# Nanobody variants against a Pseudomonas borbori PFL_4695 family protein

The target was an integrating conjugative element protein of the PFL_4695 family from Pseudomonas borbori.

Target sequence: MLPVSSALLSPGNIAPRALNMPGLRPFFLLGGDPRSLSWLRENAARLRAMGAVGLAVEVADSEALSRIRATAPDLVIVPVNGDDIAARLRISHYPVLVTATRLDQ

Starting nanobody, numbered sequentially along the chain: DVQLVESGGGLVQPGGSLRLSCAASGRTSSILLMGWFRQAPGKAREFVVAIFYDGTTVDAVSLEGRFTISRDNAKNTVYLQINSLRPEDTAVYYCASLVREDLLLYLLGKPYDYWGQGTLVTVSS

The predicted pose of the binder on its target:
């Protein structure tokens, strides 16, 4: 259901970090902000190649969701509250790509 | 506490079609996604397809689009349409659901929260 809001997350910079989460499927967090959309455009091919699932963690309405999806129409992007993931992985900003072995922008 | 009941399994001819149903009851408002898995004799259980609460679907690439999931929100029911059935599709098909609090289980490839008893699909010539 829209809107989706994530109190623990905001647009910003993230320092790259190693992870050790065997079995974790690649996923990325983003919002509808200009930073997220630019990042998605720049990274769409990489995200597609790894089969990453997108989690749109800040989405005001269906038009915002459409703008995000139109930026990379061949990726799966689902609007979802990201606070549980943010707390468990100690993430405070998006956009970010998370894999089994690392977290970076 | 979510209960899932599958139905619609049976014996079909190769090339045929079948529609499976999965009715959910209980705390259905907490469901983030529902999905279908299958387990063929002597094989590991494998993911088939899932549908998120917003209608977005994810399917297994190896199944070549022969499996389509849909949802009837009024009935809290998801359907699996299986087309162009082949003998290798013979399996017990399981419905499963995952609640919003457990999104990380999906990302880690871990078992979903709630599972049905399964419905057998047999494809013979």
């Amino acid at each position: 259901m829209l809107p989706v809001s994530s109190a623990l997350l905001s647009p910003g910079n993230i320092a790259p970090r190693a992870l050790n989460m065997p079995g974790l499927r690649p996923f990325f967090l983003l919002g509808g902000d200009p930073r997220s959309l630019s990042w998605l455009r720049e990274n769409a091919a990489r995200l597609r190649a790894m089969g990453a699932v997108g989690l749109a963690v800040e989405v005001a309405d269906s038009e915002a969701l459409s703008r995000i999806r139109a930026t990379a129409p061949d990726l799966v992007i689902v609007p979802v509250n990201g606070d549980d993931i943010a707390a468990r992985l100690r993430i405070s900003h998006y956009p970010v790509l998370v894999t089994a072995t690392r977290l970076d922008q | 506490d979510v209960q899932l009941v599958e139905s619609g399994g049976g014996l079909v001819q190769p090339g045929g079609s079948l529609r499976l149903s999965c009715a959910a009851s209980g705390r259905t408002s907490s469901i983030l996604l529902m999905g279908w898995f299958r387990q063929a004799p002597g094989k590991a259980r494998e993911f088939v397809v899932a549908i998120f609460y917003d209608g977005t679907t994810v399917d297994a690439v190896s199944l070549e689009g022969r499996f389509t999931i849909s949802r009837d929100n009024a009935k809290n029911t998801v359907y699996l349409q299986i087309n162009s059935l082949r003998p290798e599709d013979t399996a017990v098909y399981y419905c499963a659901s995952l609640v919003r609090e457990d999104l990380l289980l999906y990302l880690l490839g871990k078992p979903y929260d709630y599972w049905g008893q399964g419905t057998l699909v047999t494809v013979s010539s």

Every structure and binding outcome here was computed, with nothing measured in the laboratory.

## CDR3 and the target's strands

The first variant combined V99->T and L107->F in CDR3 and was expected to be a stronger binder than the starting design. Position 99 made no steady target contact as either residue. L107 had packed on target F27 and formed a backbone hydrogen bond with target R25. F107 kept both and also reached target V53 and L55, while binder L104 picked up F27. The larger ring plausibly covered these hydrophobic strand residues better, although neither mutation was tested alone. Both were carried forward in what became the current lead.

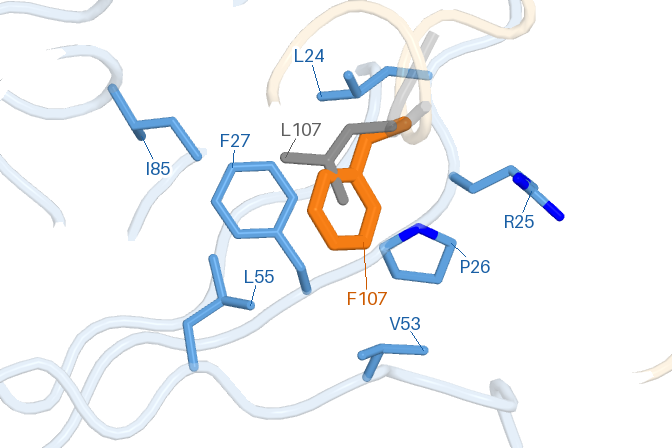
L107->F beside target R25, F27, V53 and L55, with the old side chain in gray, the new one in orange and target residues in blue. Here and below, any dashes link polar atoms that lie close in one sampled model; the discussion ignores those that don't recur across predictions.

F107->S, at the same CDR3 position, brought a large predicted loss, and the complex could no longer be modelled with confidence. Serine is small and polar, with little surface to offer target F27, V53 and L55, so the ring's packing probably helped anchor the loop. F107 stayed.

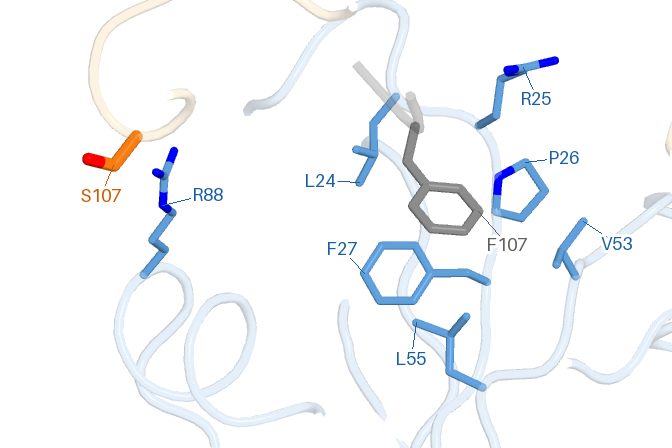
F107->S overlaid on the lead's pose, near target R25, F27, V53 and L55.

Shortening a CDR3 acid with E101->D left predicted binding about the same. E101 had only grazed target D84 and R88, and D101 grazed just D84. Neither side chain seemed to contribute much, and the lead kept E101.

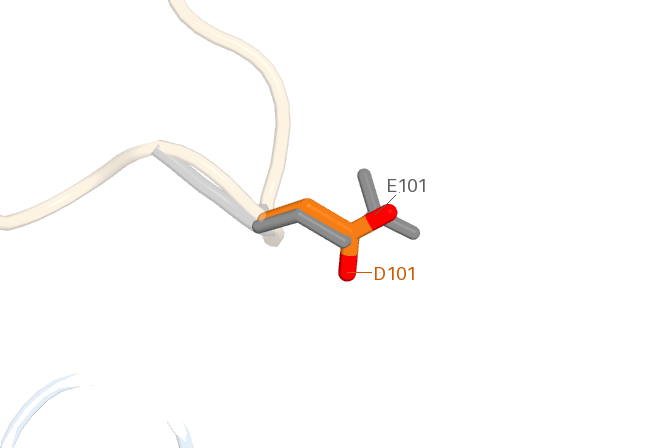
E101->D, with no target residue near enough to be drawn.

## CDR2 and the contact at target R25

With T56->L in CDR2, the nanobody was expected to be a much weaker binder. Threonine had hydrogen-bonded to target R69 and packed on target V78, whereas leucine merely lay against R69. The site appeared to suit a compact residue with both a hydroxyl and a methyl group, so that extra hydrophobic bulk was a poor exchange. The mutation was dropped.

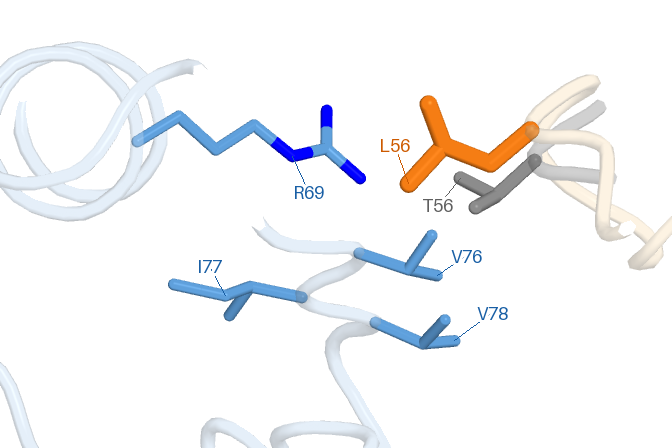
T56->L among target R69, V76, I77 and V78.

Y106->W in CDR3 produced a large predicted loss. Like tyrosine, tryptophan packed on target R25 and hydrogen-bonded to it through the binder's backbone. Elsewhere, binder L104, F107 and L108 gained contacts with target L89, R25 and M21 respectively, while binder Y53 stopped packing on target P79. The bigger ring may have shifted the fit, but the contacts did not account for so large a decline. Y106 was retained.

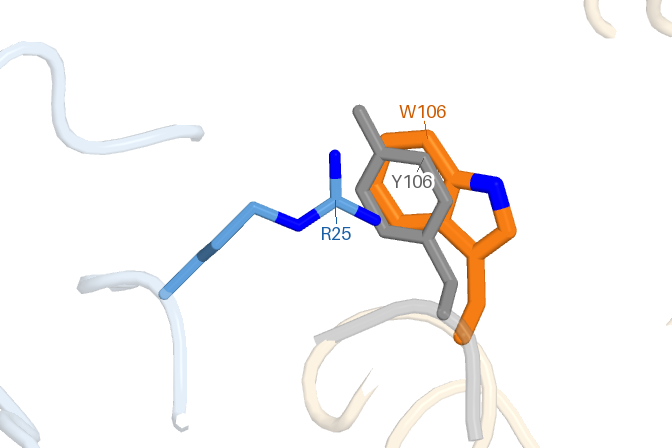
Y106->W next to target R25.

The CDR2 pair Y53->P and D54->G gave a variant expected to be a far weaker binder. Y53 had packed on target M1 and P79 and hydrogen-bonded to the P79 backbone, while D54 had formed a salt bridge with target R69. Proline only brushed M1, and glycine made no lasting contact. Both residues can also alter a loop's shape, so the blame could not be divided among lost packing, lost charge and backbone effects. Neither was kept.

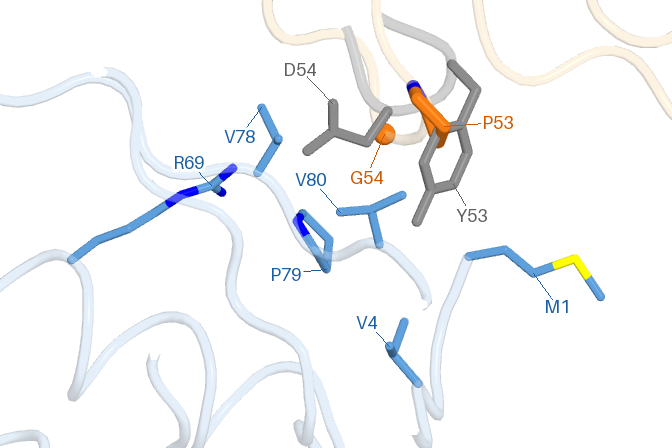
Y53->P and D54->G near target M1, R69, V78 and P79.

For Y53->F alone, the prediction was essentially unchanged. This CDR2 ring still packed on target M1, but no longer packed on P79 and, lacking a hydroxyl, lost the hydrogen bond to its backbone. That suggested a six-membered ring was sufficient in this lead and the hydrogen bond dispensable. Y53 remained.

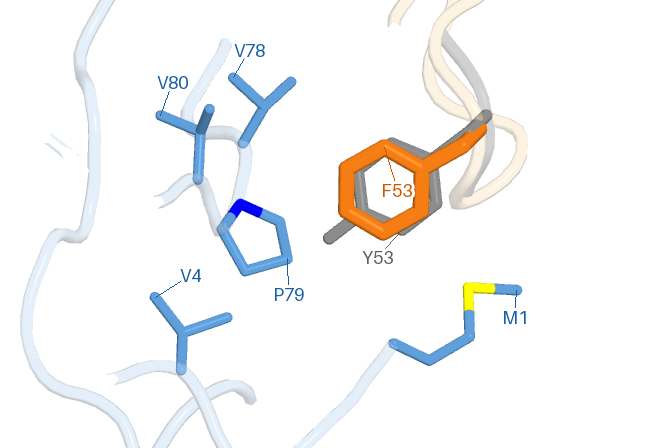
Y53->F with target M1, V78, P79 and V80.

Y106->F, the same hydroxyl removal in CDR3, yielded a predicted gain. Tyrosine had packed on target R25 and made a backbone hydrogen bond to it, yet phenylalanine made only glancing contact, so the local contacts did not explain the improvement. Together with the tryptophan result, it hinted that a smaller, plain ring suited the position. F106 joined the current lead.

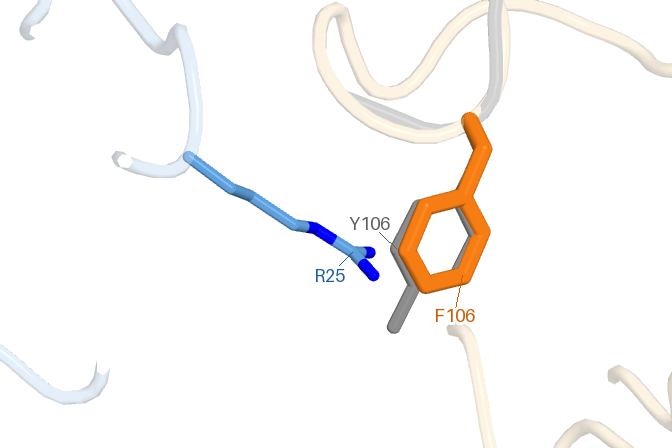
Y106->F alongside target R25.

Enlarging the CDR2 ring with Y53->W led to a predicted loss. In the updated lead, Y53 packed on target M1 and P79 and hydrogen-bonded to the backbone of both. Tryptophan preserved everything except the bond to M1. Since phenylalanine had done without such bonds in the previous lead, an awkward fit of the larger ring was at least as likely a cause as the missing bond. The lead was unchanged.

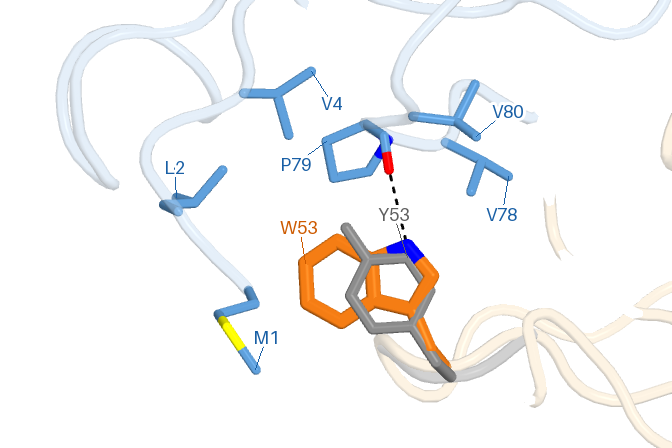
Y53->W near target M1, L2, P79 and V80.

## CDR3 between target L24 and R88

Y53->F in CDR2 together with D102->G in CDR3 was expected to make a much weaker binder. F53 again packed only on target M1, and G102 gave up the salt bridge that D102 had made with target R88. Binder L103 also lost target L55, while binder L108 gained target M21. Y53->F had been neutral earlier, which pointed toward D102->G, through lost charge pairing or a looser loop. That earlier test used a different lead, however, and D102->G was never tried alone. Both mutations were discarded.

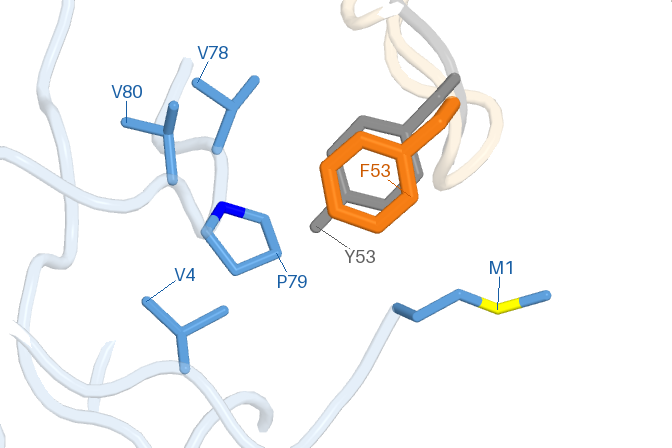
Y53->F with target M1, V4, P79 and V80.

A predicted gain followed K110->G in CDR3. Neither lysine nor glycine was in steady contact with the target, so no direct interaction explained it. Glycine may have eased the loop's backbone into place, or removing a positive charge may have helped against a surface bearing several arginines. G110 was carried into the current lead.

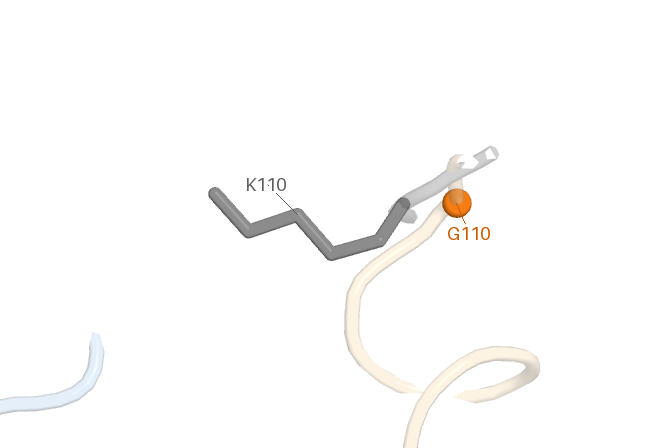
K110->G, with no target residue close enough to appear.

The CDR3 variant L108->Y was expected to be a weaker binder. Leucine had packed on target L24, and tyrosine touched both L24 and M21. Reaching further along this target loop did not pay, perhaps because a bulky, partly polar ring fitted less well than an aliphatic side chain. L108 stayed.

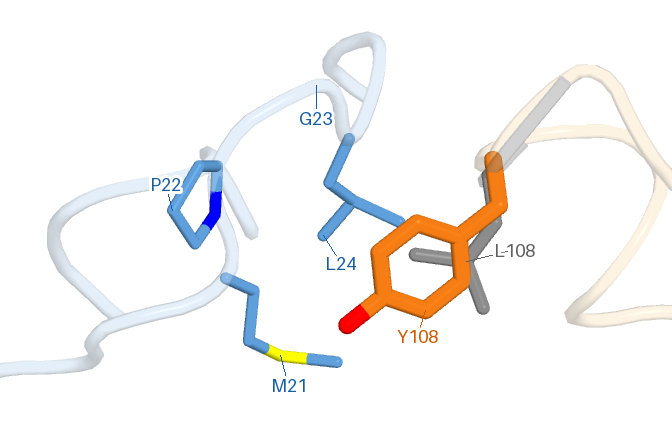
L108->Y against target M21, G23 and L24.

Repeating F107->S on the current lead again caused a large predicted loss, with no reliable binding arrangement. By then this CDR3 ring packed on target L24, R25, F27, V53 and L55, and its backbone still paired with that of R25. The changes at binder positions 106 and 110 evidently could not compensate for removing it, and F107 was retained.

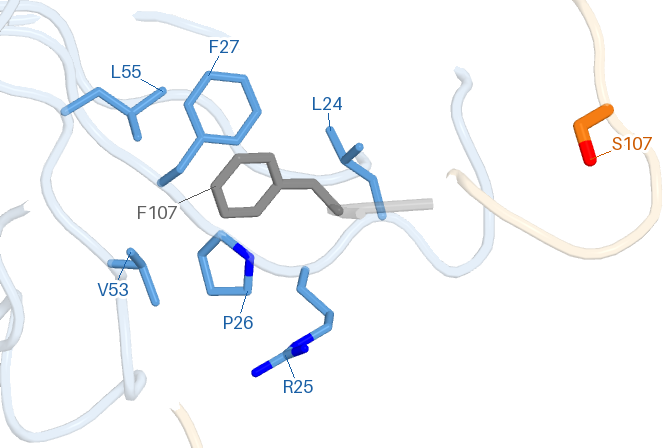
F107->S superimposed on the lead's pose, beside target L24, R25, F27, V53 and L55.

## Both loops, from target M1 to the R88 helix

F52->L and Y53->I, made together in CDR2, resulted in a large predicted loss and left the docking uncertain. F52 had packed on target V78, and Y53 had packed on and hydrogen-bonded to target M1 and P79. Both replacements were hydrophobic, which suggested that ring size or shape mattered for at least one of the two positions. Neither was adopted.

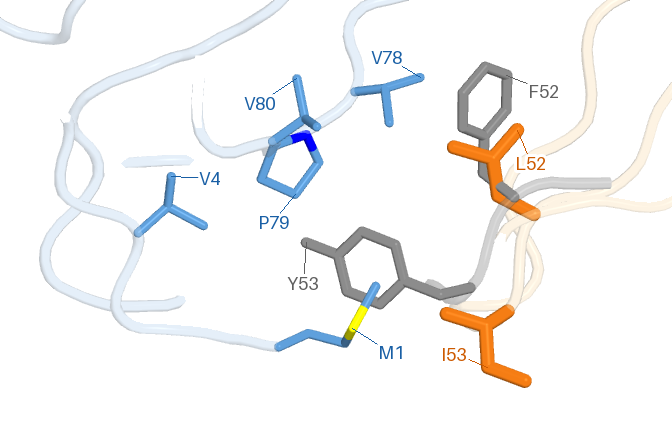
F52->L and Y53->I near target M1, V78, P79 and V80.

Neutralizing CDR3 position 101 with E101->N made no appreciable difference to predicted binding. In this lead, E101 hydrogen-bonded to target R88 through its own backbone, and N101 did likewise. A backbone contact needs no particular side chain, which fitted the earlier tolerance of aspartate. The lead kept E101.

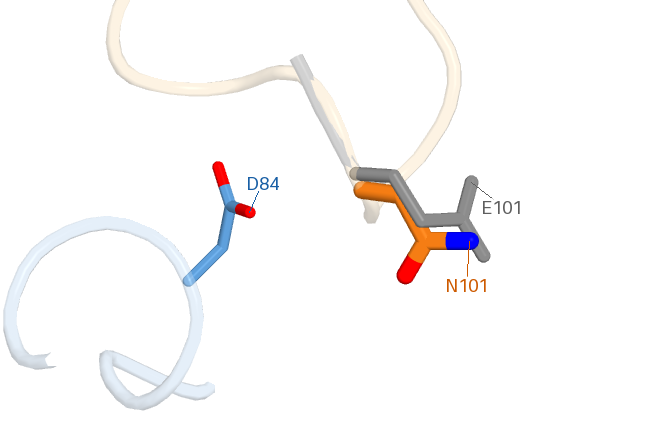
E101->N near target D84.

The variant with T56->S in CDR2 and L104->E in CDR3 was expected to be a far weaker binder. Serine lost threonine's hydrogen bond to target R69 and its packing on V78, only skimming that area. L104 had packed on target F27, R88 and L89; glutamate instead lay on I85, with its negative charge close to that of target D84.

Binder E101 and D102 also lost their bonds to R88, and binder D54 came off target P79. New contacts of binder F107 with I85 and binder L108 with R88 did not make up for this. Charge repulsion and lost hydrophobic packing were plausible causes, but the share due to T56->S was unknown. Both mutations were dropped.

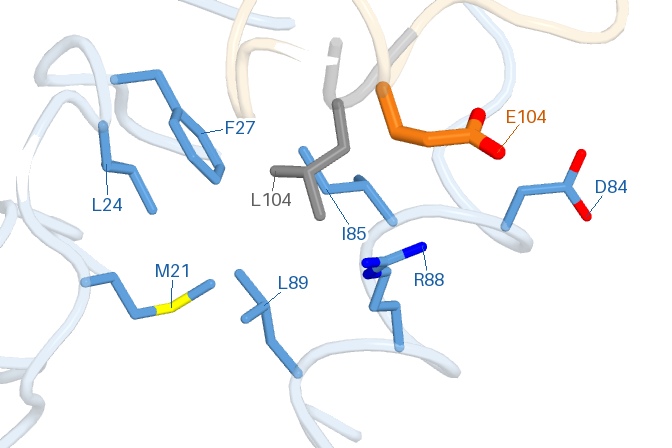
L104->E among target F27, D84, I85, R88 and L89.

Trimming CDR3 with L108->V gave neither a predicted gain nor a loss. Valine packed on target L24 as leucine had. Binder L104 and F107 added contacts with target I85, and binder D54 lost P79. A modest aliphatic side chain appeared to be enough here, and L108 remained.

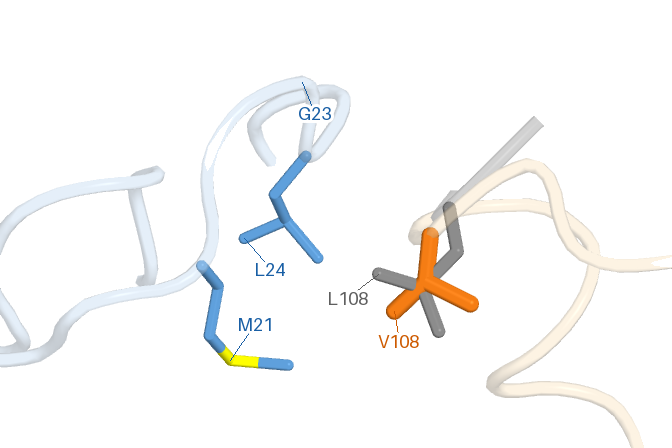
L108->V beside target M21, G23 and L24.

Y53->W in CDR2, retried on the current lead, was once more expected to be a weaker binder. Tryptophan kept the packing on target M1 and P79 and the hydrogen bond to P79, but lost the bond to M1. Binder L32 in CDR1 also parted from target V80, and binder L104 from target L89, consistent with a larger ring nudging the whole interface. Y53 stayed.

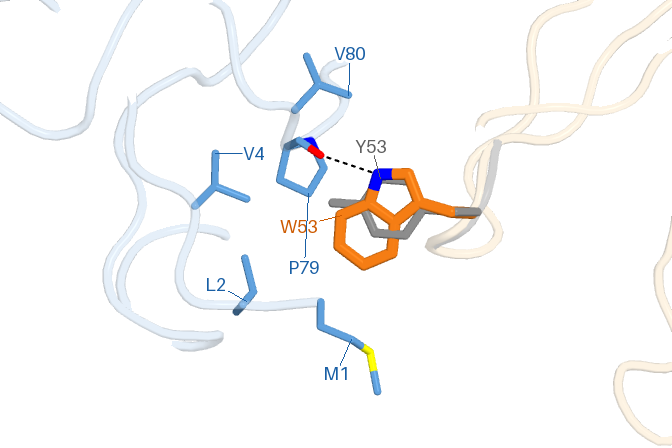
Y53->W with target M1, L2, V4, P79 and V80.

## The complex as a whole

The best design carried V99->T, Y106->F, L107->F and K110->G, all in CDR3. It was expected to be a much stronger binder than the starting nanobody, and its interface was modelled with confidence.

Final sequence: DVQLVESGGGLVQPGGSLRLSCAASGRTSSILLMGWFRQAPGKAREFVVAIFYDGTTVDAVSLEGRFTISRDNAKNTVYLQINSLRPEDTAVYYCASLTREDLLLFFLGGPYDYWGQGTLVTVSS

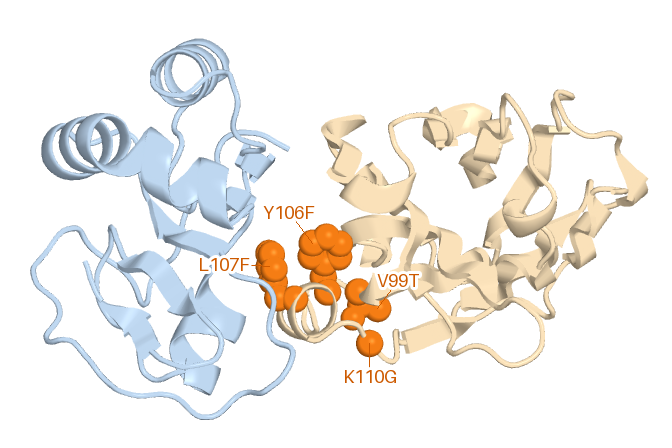
The final complex, with the target in pale blue, the binder in pale orange and the side chains that differ from the start as orange spheres.

## What the target wants from a binder

The predictions favored a hydrophobic CDR3 centred on F107, covering target L24, F27, V53 and L55 and pairing its backbone with R25. Binder L103 and L104 extended this packing to target V80, I85 and L89, and D102 supplied an acid for R88. Phenylalanine did best among the rings tried at 106, and leucine or valine suited 108. Position 101 accepted each polar residue tried, and glycine was preferred to lysine at 110, away from the target.

In CDR2, the favored arrangement was F52 on target V78, tyrosine or phenylalanine at 53 against target M1, and D54 and T56 engaging target R69.

The predictions argued against serine at 107, leucine at 56, tryptophan at 53 or 106, and tyrosine at 108. On the less certain evidence of paired mutations, they also discouraged removing the acids at 54 and 102, replacing the rings at 52 and 53, and placing a negative charge at 104 near target D84.